Reading a minibinder's interface with a PilZ domain

The surface this binder covers, on a PilZ domain-containing protein from Nitrospirota, is a stretch of strands and adjoining loops where hydrophobic side chains lie among charged ones. The binder has 63 residues and meets this surface mainly with its first two helices.

Target sequence: MQTASQRESVLNVFRRHPRVRAPIPFTCSVARLERRGWFSKPSEDLGVVYDLSLRGVRMSTEAPFKPGDQVSLRLRLPKQAAPADIAVATVRWTKDQIYGLAFKKLTEAAHSRLRKYMALAAGTRF

Starting binder: SPEEREQELFEALKILARQIIEFAKSRGLPRPKYTKYVIARWRETFSPEHADKLVAMLDEAFA

Structure prediction before any mutation:
């Protein structure tokens, strides 16, 4: 039987989602999720991602998002063949065109791609 | 070698700058105000010479 200390150590690793600084900021597409029905067309804006974790990103964009807004993201992760698609992320805060976004849920594909990128970025490659 | 790594990072910097420029130009938009943060990030990490080249690329594109 594993000790409570060993289980706590494993749980602490899984509970923490370290933020990885992108060695080079990379681009994403960001679109506001609208609730106004068919009269509103969402437009995509360019975002520049500075750092990320499995829980979210810090990025800049010219779009005037406010806390509570929900967006979709397409993260163009360097050195990966496919983007990481985030169907829903919530704007948690903004400070002078820098936005903190929290992912609502990750698909397994997005989760896998994020983990791969973060391992590469943390491992001194690039 | 450190020189090869620096050159790789500089080429990636030029790609990022181009993406910003191409997006703004495709939409008829002025230079994004957040470019100051991109430049600041590069000045923290890389030589002033590389950061100045990004500034020059942006200045030329949005002149």
């Amino acid at each position: 039987m594993q000790t409570a200390s060993q289980r706590e150590s494993v749980l602490n690793v899984f509970r923490r989602h370290p933020r990885v600084r992108a060695p080079i900021p990379f681009t994403c597409s960001v679109a506001r999720l609208e609730r106004r029905g068919w009269f509103s067309k969402p437009s995509e804006d360019l975002g520049v991602v500075y750092d990320l974790s499995l829980r979210g990103v810090r990025m800049s964009t010219e779009a005037p998002f406010k806390p509570g807004d929900q967006v979709s993201l397409r993260l163009r992760l360097p050195k990966q063949a496919a983007p990481a698609d985030i169907a829903v992320a919530t704007v948690r805060w903004t400070k002078d065109q820098i936005y903190g976004l929290a992912f609502k849920k990750l698909t397994e594909a997005a989760h896998s791609r994020l983990r791969k990128y973060m391992a590469l970025a943390a491992g001194t490659r690039f | 070698s450190p020189e090869e790594r620096e050159q790789e990072l500089f080429e990636a910097l030029k790609i990022l700058a181009r993406q910003i420029i191409e997006f703004a130009k495709s939409r008829g938009l002025p230079r994004p105000k957040y470019t100051k943060y991109v430049i600041a990030r590069w000045r923290e990490t890389f030589s002033p010479e590389h950061a100045d080249k990004l500034v020059a690329m942006l200045d030329e594109a949005f002149a």

All structures here are modelled, and every outcome is a prediction from those models, not a measurement. Each mutant is compared with the parent sequence, the best design up to that point. Mutations are always in the binder.

Q: What does Lys36Tyr do in helix 2?

A: The mutant ranks worse. Neither side chain holds a steady target contact, but the binder's neighbouring Tyr37 loses its packing and hydrogen bond with target Asp96. The cost may therefore be indirect.

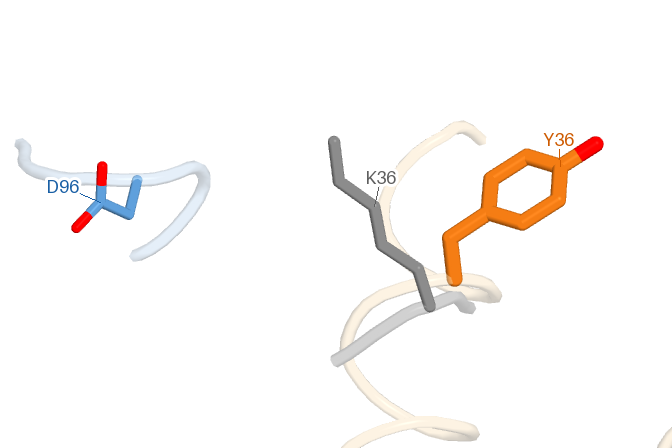
Lys36Tyr is shown with the old side chain in gray, the new one in orange and target Asp96 in blue. Each close-up shows one of several predicted models, with close polar atoms joined by dashes; some don't hold up in repeat predictions, and the text doesn't count them.

Q: How does Arg31Leu, in the loop between the helices, fare?

A: Computed binding goes down. The arginine only grazes target Glu62, and leucine finds no lasting partner. Helix 1 also loses contacts with target Ile24 and Val48. A positive charge near Glu62 may help position the binder.

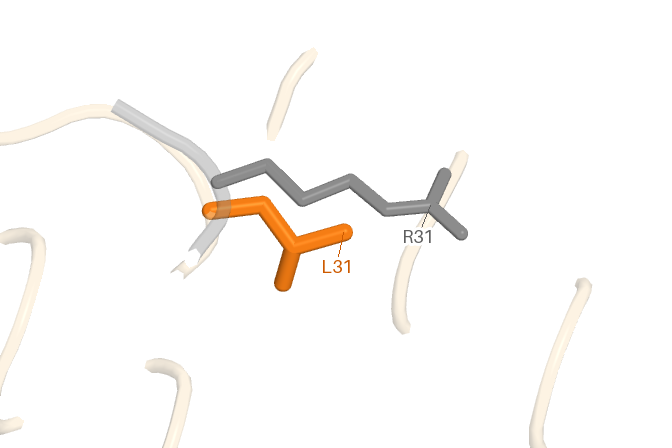
Arg31Leu is shown, with no target residue near enough to draw.

Q: What follows from Arg5Glu + Tyr34Ser?

A: The pair ranks far worse. In helix 2, Tyr34 lies against target Val48, Ser60, Thr61 and Glu62; the small serine hydrogen-bonds to Glu62 but gives up that packing. In helix 1, position 5 loses its hydrogen bond to the backbone of target Phe126. The missing ring is a plausible cause, though the mutations are not separated.

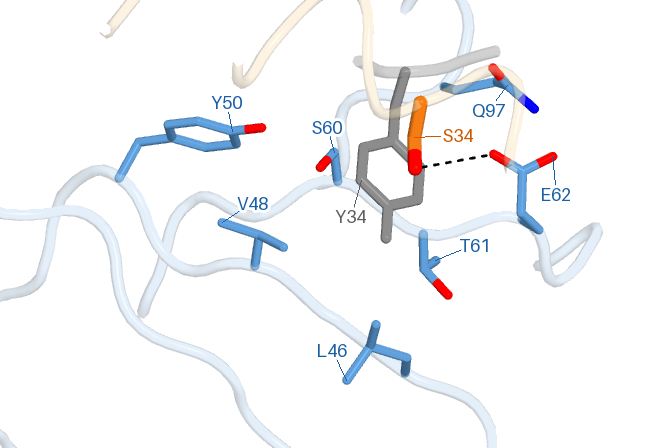
Tyr34Ser is shown among target residues including Val48, Ser60, Thr61 and Glu62.

Q: How does Leu9Met + Val38Thr compare?

A: Computed binding drops sharply. Met9 in helix 1 keeps target Ile24 and adds Phe126, while Thr38 in helix 2 trades light contact with target Val48 and Tyr50 for a hydrogen bond to Gln97. The binder's Ile20 and Tyr34 both lose target Val48, so the new contacts may come at the expense of central hydrophobic packing.

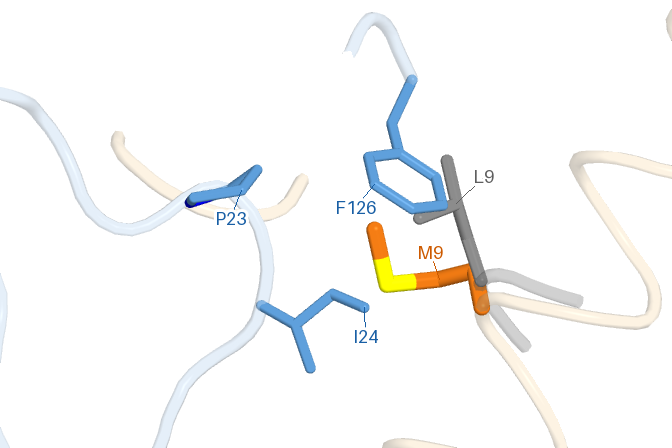
Leu9Met appears beside target Pro23, Ile24 and Phe126.

Q: What happens with Phe23Leu in helix 1?

A: It ranks far worse. Phenylalanine covers target Asp45 and Leu46, whereas leucine reaches only Leu46. Binder Ile20 also loses target Val48, and hydrogen bonds to the target backbone at Glu44 and Asp96 disappear. The broad ring seems to seat the binder in a way that hydrophobicity alone cannot.

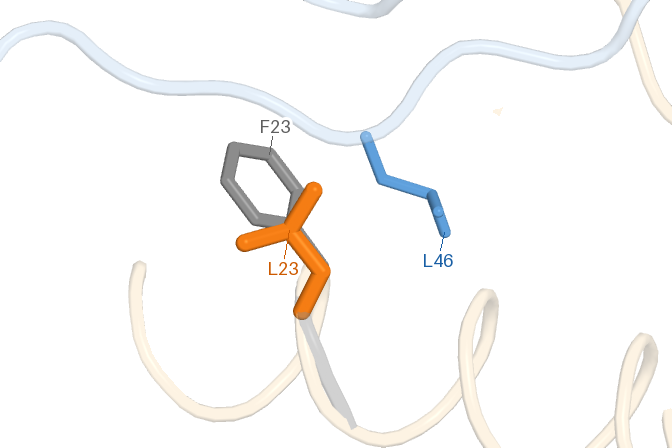
Phe23Leu is shown by target Leu46, with the old binder laid onto the new pose.

Q: Where does Ala12Leu + Lys33His rank?

A: It ranks far better and becomes the parent sequence. Leu12 in helix 1 keeps target Ile24 and extends to Pro78. His33 in helix 2 retains the backbone hydrogen bond to target Glu62 and adds a side-chain one. Fuller hydrophobic packing and the added polar contact could each contribute.

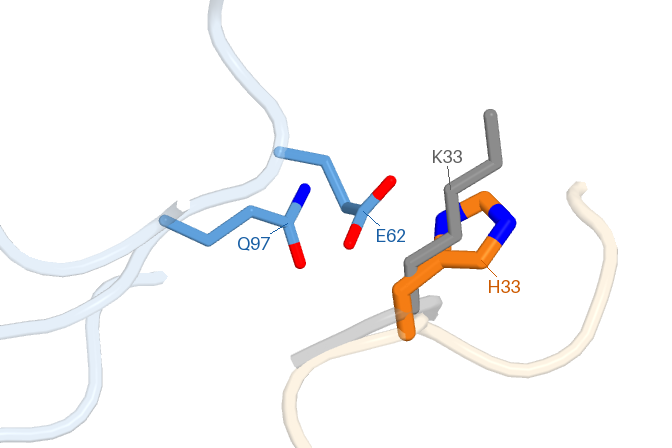
Lys33His appears with target Glu62 and Gln97.

Q: What is the effect of Arg5Lys + Leu9Phe?

A: Computed binding goes down. Phe9 spreads from target Ile24 onto Pro23 and Thr124, but Lys5 loses the arginine's contact with target Phe126. Either mutation could be responsible, and covering more surface does not guarantee a better rank.

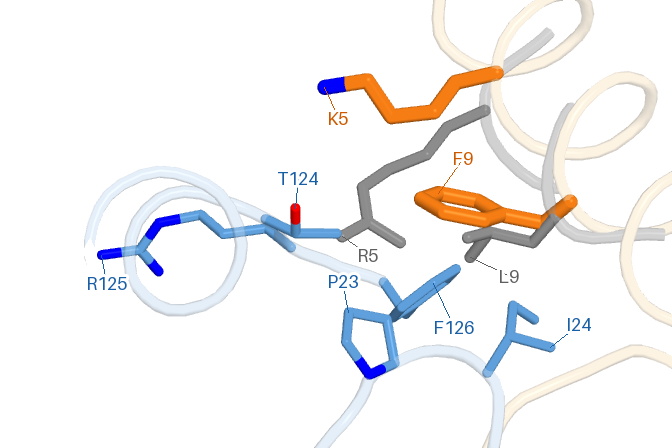
Leu9Phe and Arg5Lys are shown with target Pro23, Ile24, Thr124, Arg125 and Phe126.

Q: What does Arg41Tyr do in helix 2?

A: The rank is about the same, and the parent sequence stays. Arg41 hydrogen-bonds to the target backbone at Ala22 and Tyr50 but sits near the like charges of target Arg21 and Arg58. Tyrosine removes that repulsion, keeps the Tyr50 bond and hydrogen-bonds to Arg21. Losing the Ala22 bond and the salt bridge from binder Glu44 to Arg21 may offset those gains.

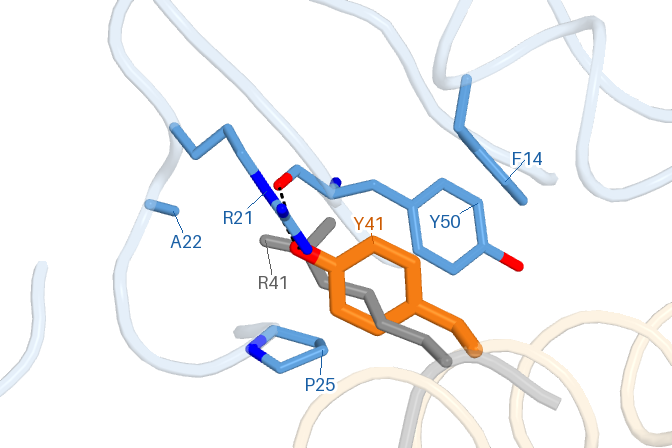
Arg41Tyr is shown near target Arg21, Ala22, Pro25 and Tyr50, with the old binder laid onto the new pose.

Q: What does Arg41Leu do at the same site?

A: This mutant ranks worse. Leucine still rests on target Pro25, but its side chain cannot hydrogen-bond, and binder Glu44 again loses its salt bridge. Set beside the tyrosine result, this suggests that the position benefits from a polar group.

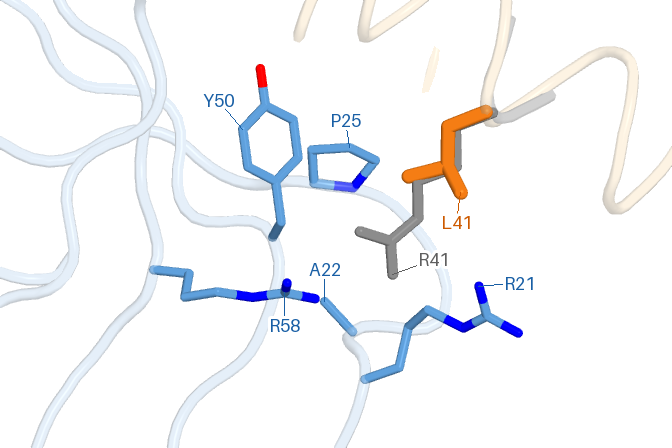
Arg41Leu appears with target Arg21, Ala22, Pro25, Tyr50 and Arg58.

Q: How does Tyr34Leu fare?

A: Computed binding falls steeply. Leucine touches the same target residues, Val48, Ser60, Thr61 and Glu62, yet the binder's Leu16 and Ile20 both come away from Val48. As with the serine mutant, removing the ring appears to disturb how helix 1 meets the strands.

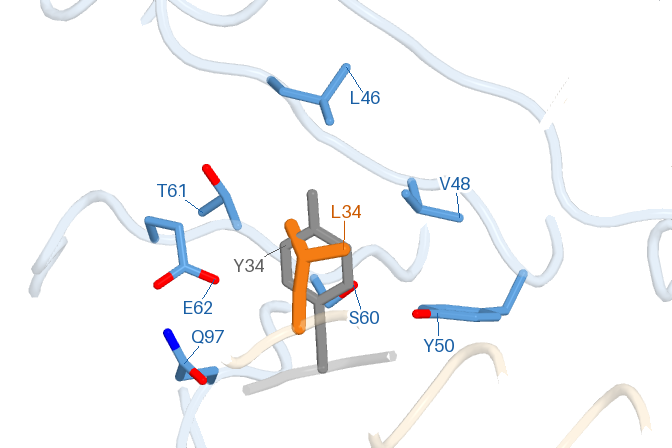
Tyr34Leu is shown among target residues including Val48, Ser60, Thr61 and Glu62.

Q: What comes of Leu13Gly in helix 1?

A: It ranks better and is carried into the parent sequence. Glycine keeps only a trace of leucine's contact with target Ile24. Binder Trp42 also leaves Ile24, but Thr45 and Phe46 settle against it, and Thr45 reaches target Phe126. Glycine usually destabilizes a helix, so the benefit probably comes from the room to repack.

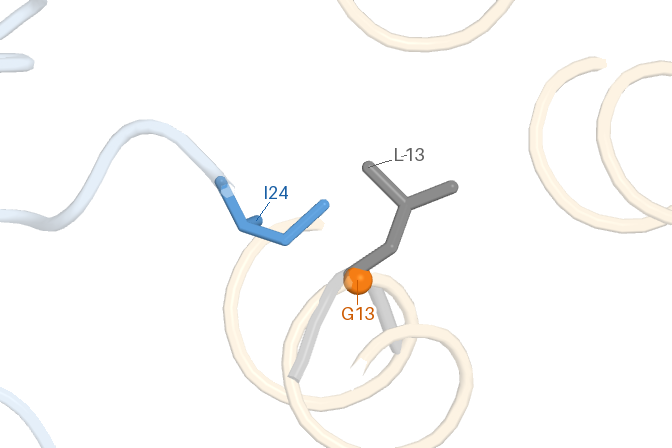
Leu13Gly is shown next to target Ile24.

Q: How does Leu16Val + Gln19Ser compare?

A: Computed binding is essentially unchanged, and the pair is not kept. These shorter helix 1 side chains give up Leu16's packing with target Pro25 and Val48 and Gln19's hydrogen bond to target Thr27. New contacts from binder Ile20 and Val38, to target Leu46 and Val48 respectively, may compensate.

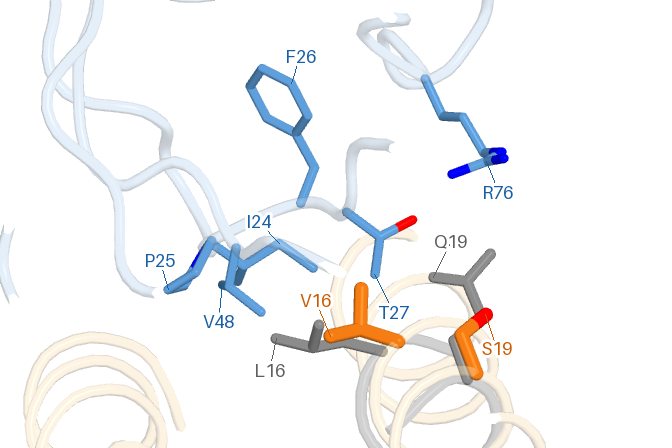
Leu16Val and Gln19Ser appear with target residues including Pro25, Phe26, Thr27 and Val48.

Q: What happens with Arg5Glu + His33Glu?

A: The mutant ranks about level with the parent sequence, which stays. Glu5 loses the arginine's hold on target Thr124 and the Arg125 backbone. Glu33 loses the side-chain hydrogen bond to target Glu62 but keeps the backbone one. This hints that Leu12 matters more than His33 in their joint gain, although neither is tested alone.

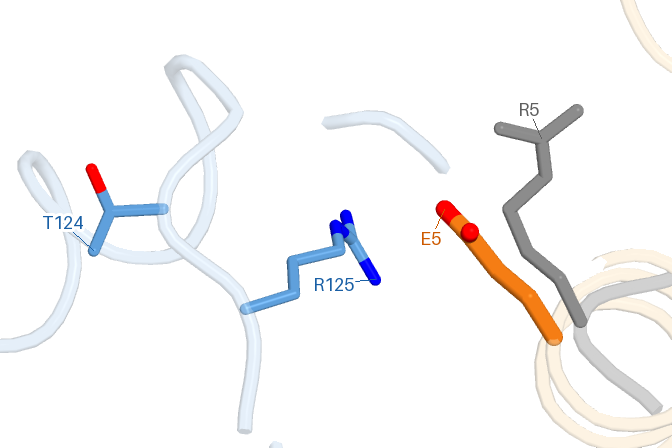
Arg5Glu is shown with target Thr124 and Arg125.

Q: What is the effect of Thr45Val in helix 2?

A: The rank hardly moves, so threonine stays. Valine, similar in shape, keeps target Ile24 and lets go of Phe126. Neither that contact nor the hydroxyl seems essential.

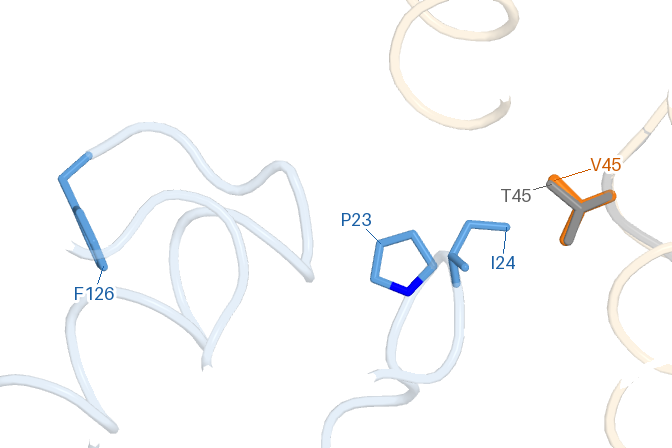
Thr45Val appears beside target Pro23, Ile24 and Phe126.

Q: Where does Leu9Tyr + Arg41Glu rank?

A: It roughly ties with the parent sequence and is not adopted. Tyr9 exchanges target Phe126 for packing and a hydrogen bond with Thr124. Glu41 turns repulsion from target Arg21 into a salt bridge but forfeits the bonds to the target backbone at Ala22 and Tyr50. The gains and losses may cancel.

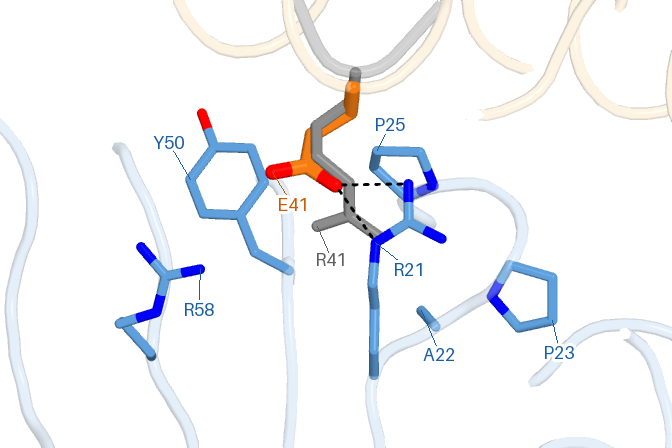
Arg41Glu is shown with target residues including Arg21, Pro25, Tyr50 and Arg58.

Q: What follows from Leu16Pro + Phe46Val?

A: Computed binding holds about steady, and the parent sequence remains. Pro16 loses firm contact with target Pro25 and Val48, and Val46, in the loop after helix 2, only brushes target Ile24. Binder Ile20 and Val38 again pick up contacts on the strands. Since proline also tends to disrupt helices, the contacts do not fully explain this tolerance.

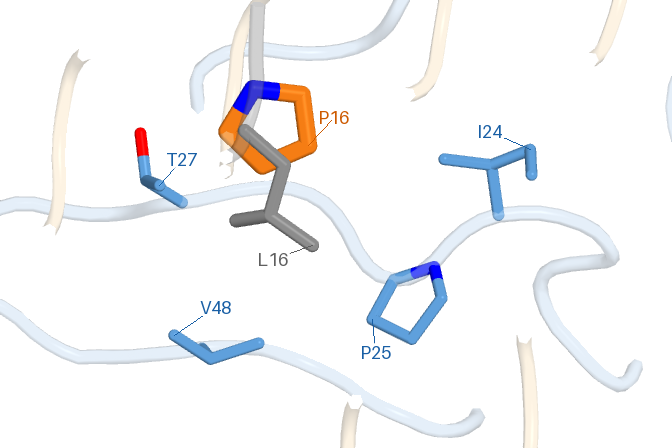
Leu16Pro appears with target Ile24, Pro25, Thr27 and Val48.

Q: How does Phe23Lys + Pro32Arg fare?

A: It ranks worse. Lys23 keeps target Leu46 and bonds to the backbone of target Glu44 but no longer covers Asp45. In the loop, Arg32 scarcely meets target Glu62, where proline sat closely, and binder His33 and Tyr34 lose contacts with Glu62 too. New salt bridges to target Asp45 and Asp96 apparently do not make up for this.

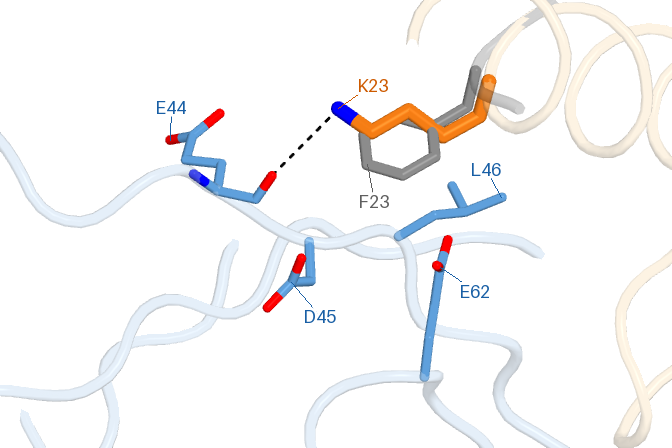
Phe23Lys is shown with target Glu44, Asp45, Leu46 and Glu62.

The best design overall carries Ala12Leu + Leu13Gly + Lys33His. It ranks far better than the start, and its interface is predicted with confidence.

Final binder: SPEEREQELFELGKILARQIIEFAKSRGLPRPHYTKYVIARWRETFSPEHADKLVAMLDEAFA

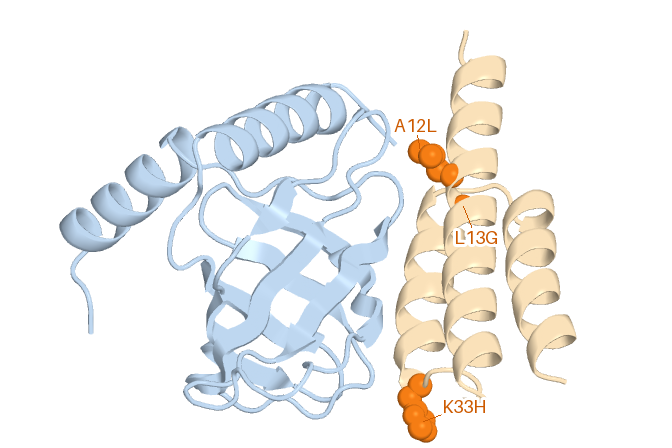
The final complex is shown with the target in pale blue, the binder in pale orange and the side chains that differ from the start as orange spheres.

The predictions favor a binder anchored by aromatic side chains: Phe23 over target Asp45 and Leu46, and Tyr34 over target Val48 and Ser60 through Glu62. Around target Ile24, they favor leucine at binder position 12, reaching target Pro78, with glycine at 13 leaving room. Near target Glu62, they favor the binder's Arg31 and Pro32 loop and a backbone hydrogen bond from position 33, where histidine shares in the gain with Leu12. Binder position 41 appears to need a side chain capable of polar contacts, though not a particular charge, while positions 16, 19, 45 and 46 tolerate the changes tried.

The changes to avoid are replacing either aromatic anchor, even with leucine, and putting leucine at 31 or 41 or tyrosine at 36. Alternatives to Leu9 bring no predicted gain in the pairs tried. Many lower-ranked mutants also separate binder Ile20 from target Val48, so the predictions favor preserving that central packing over adding contacts around the rim.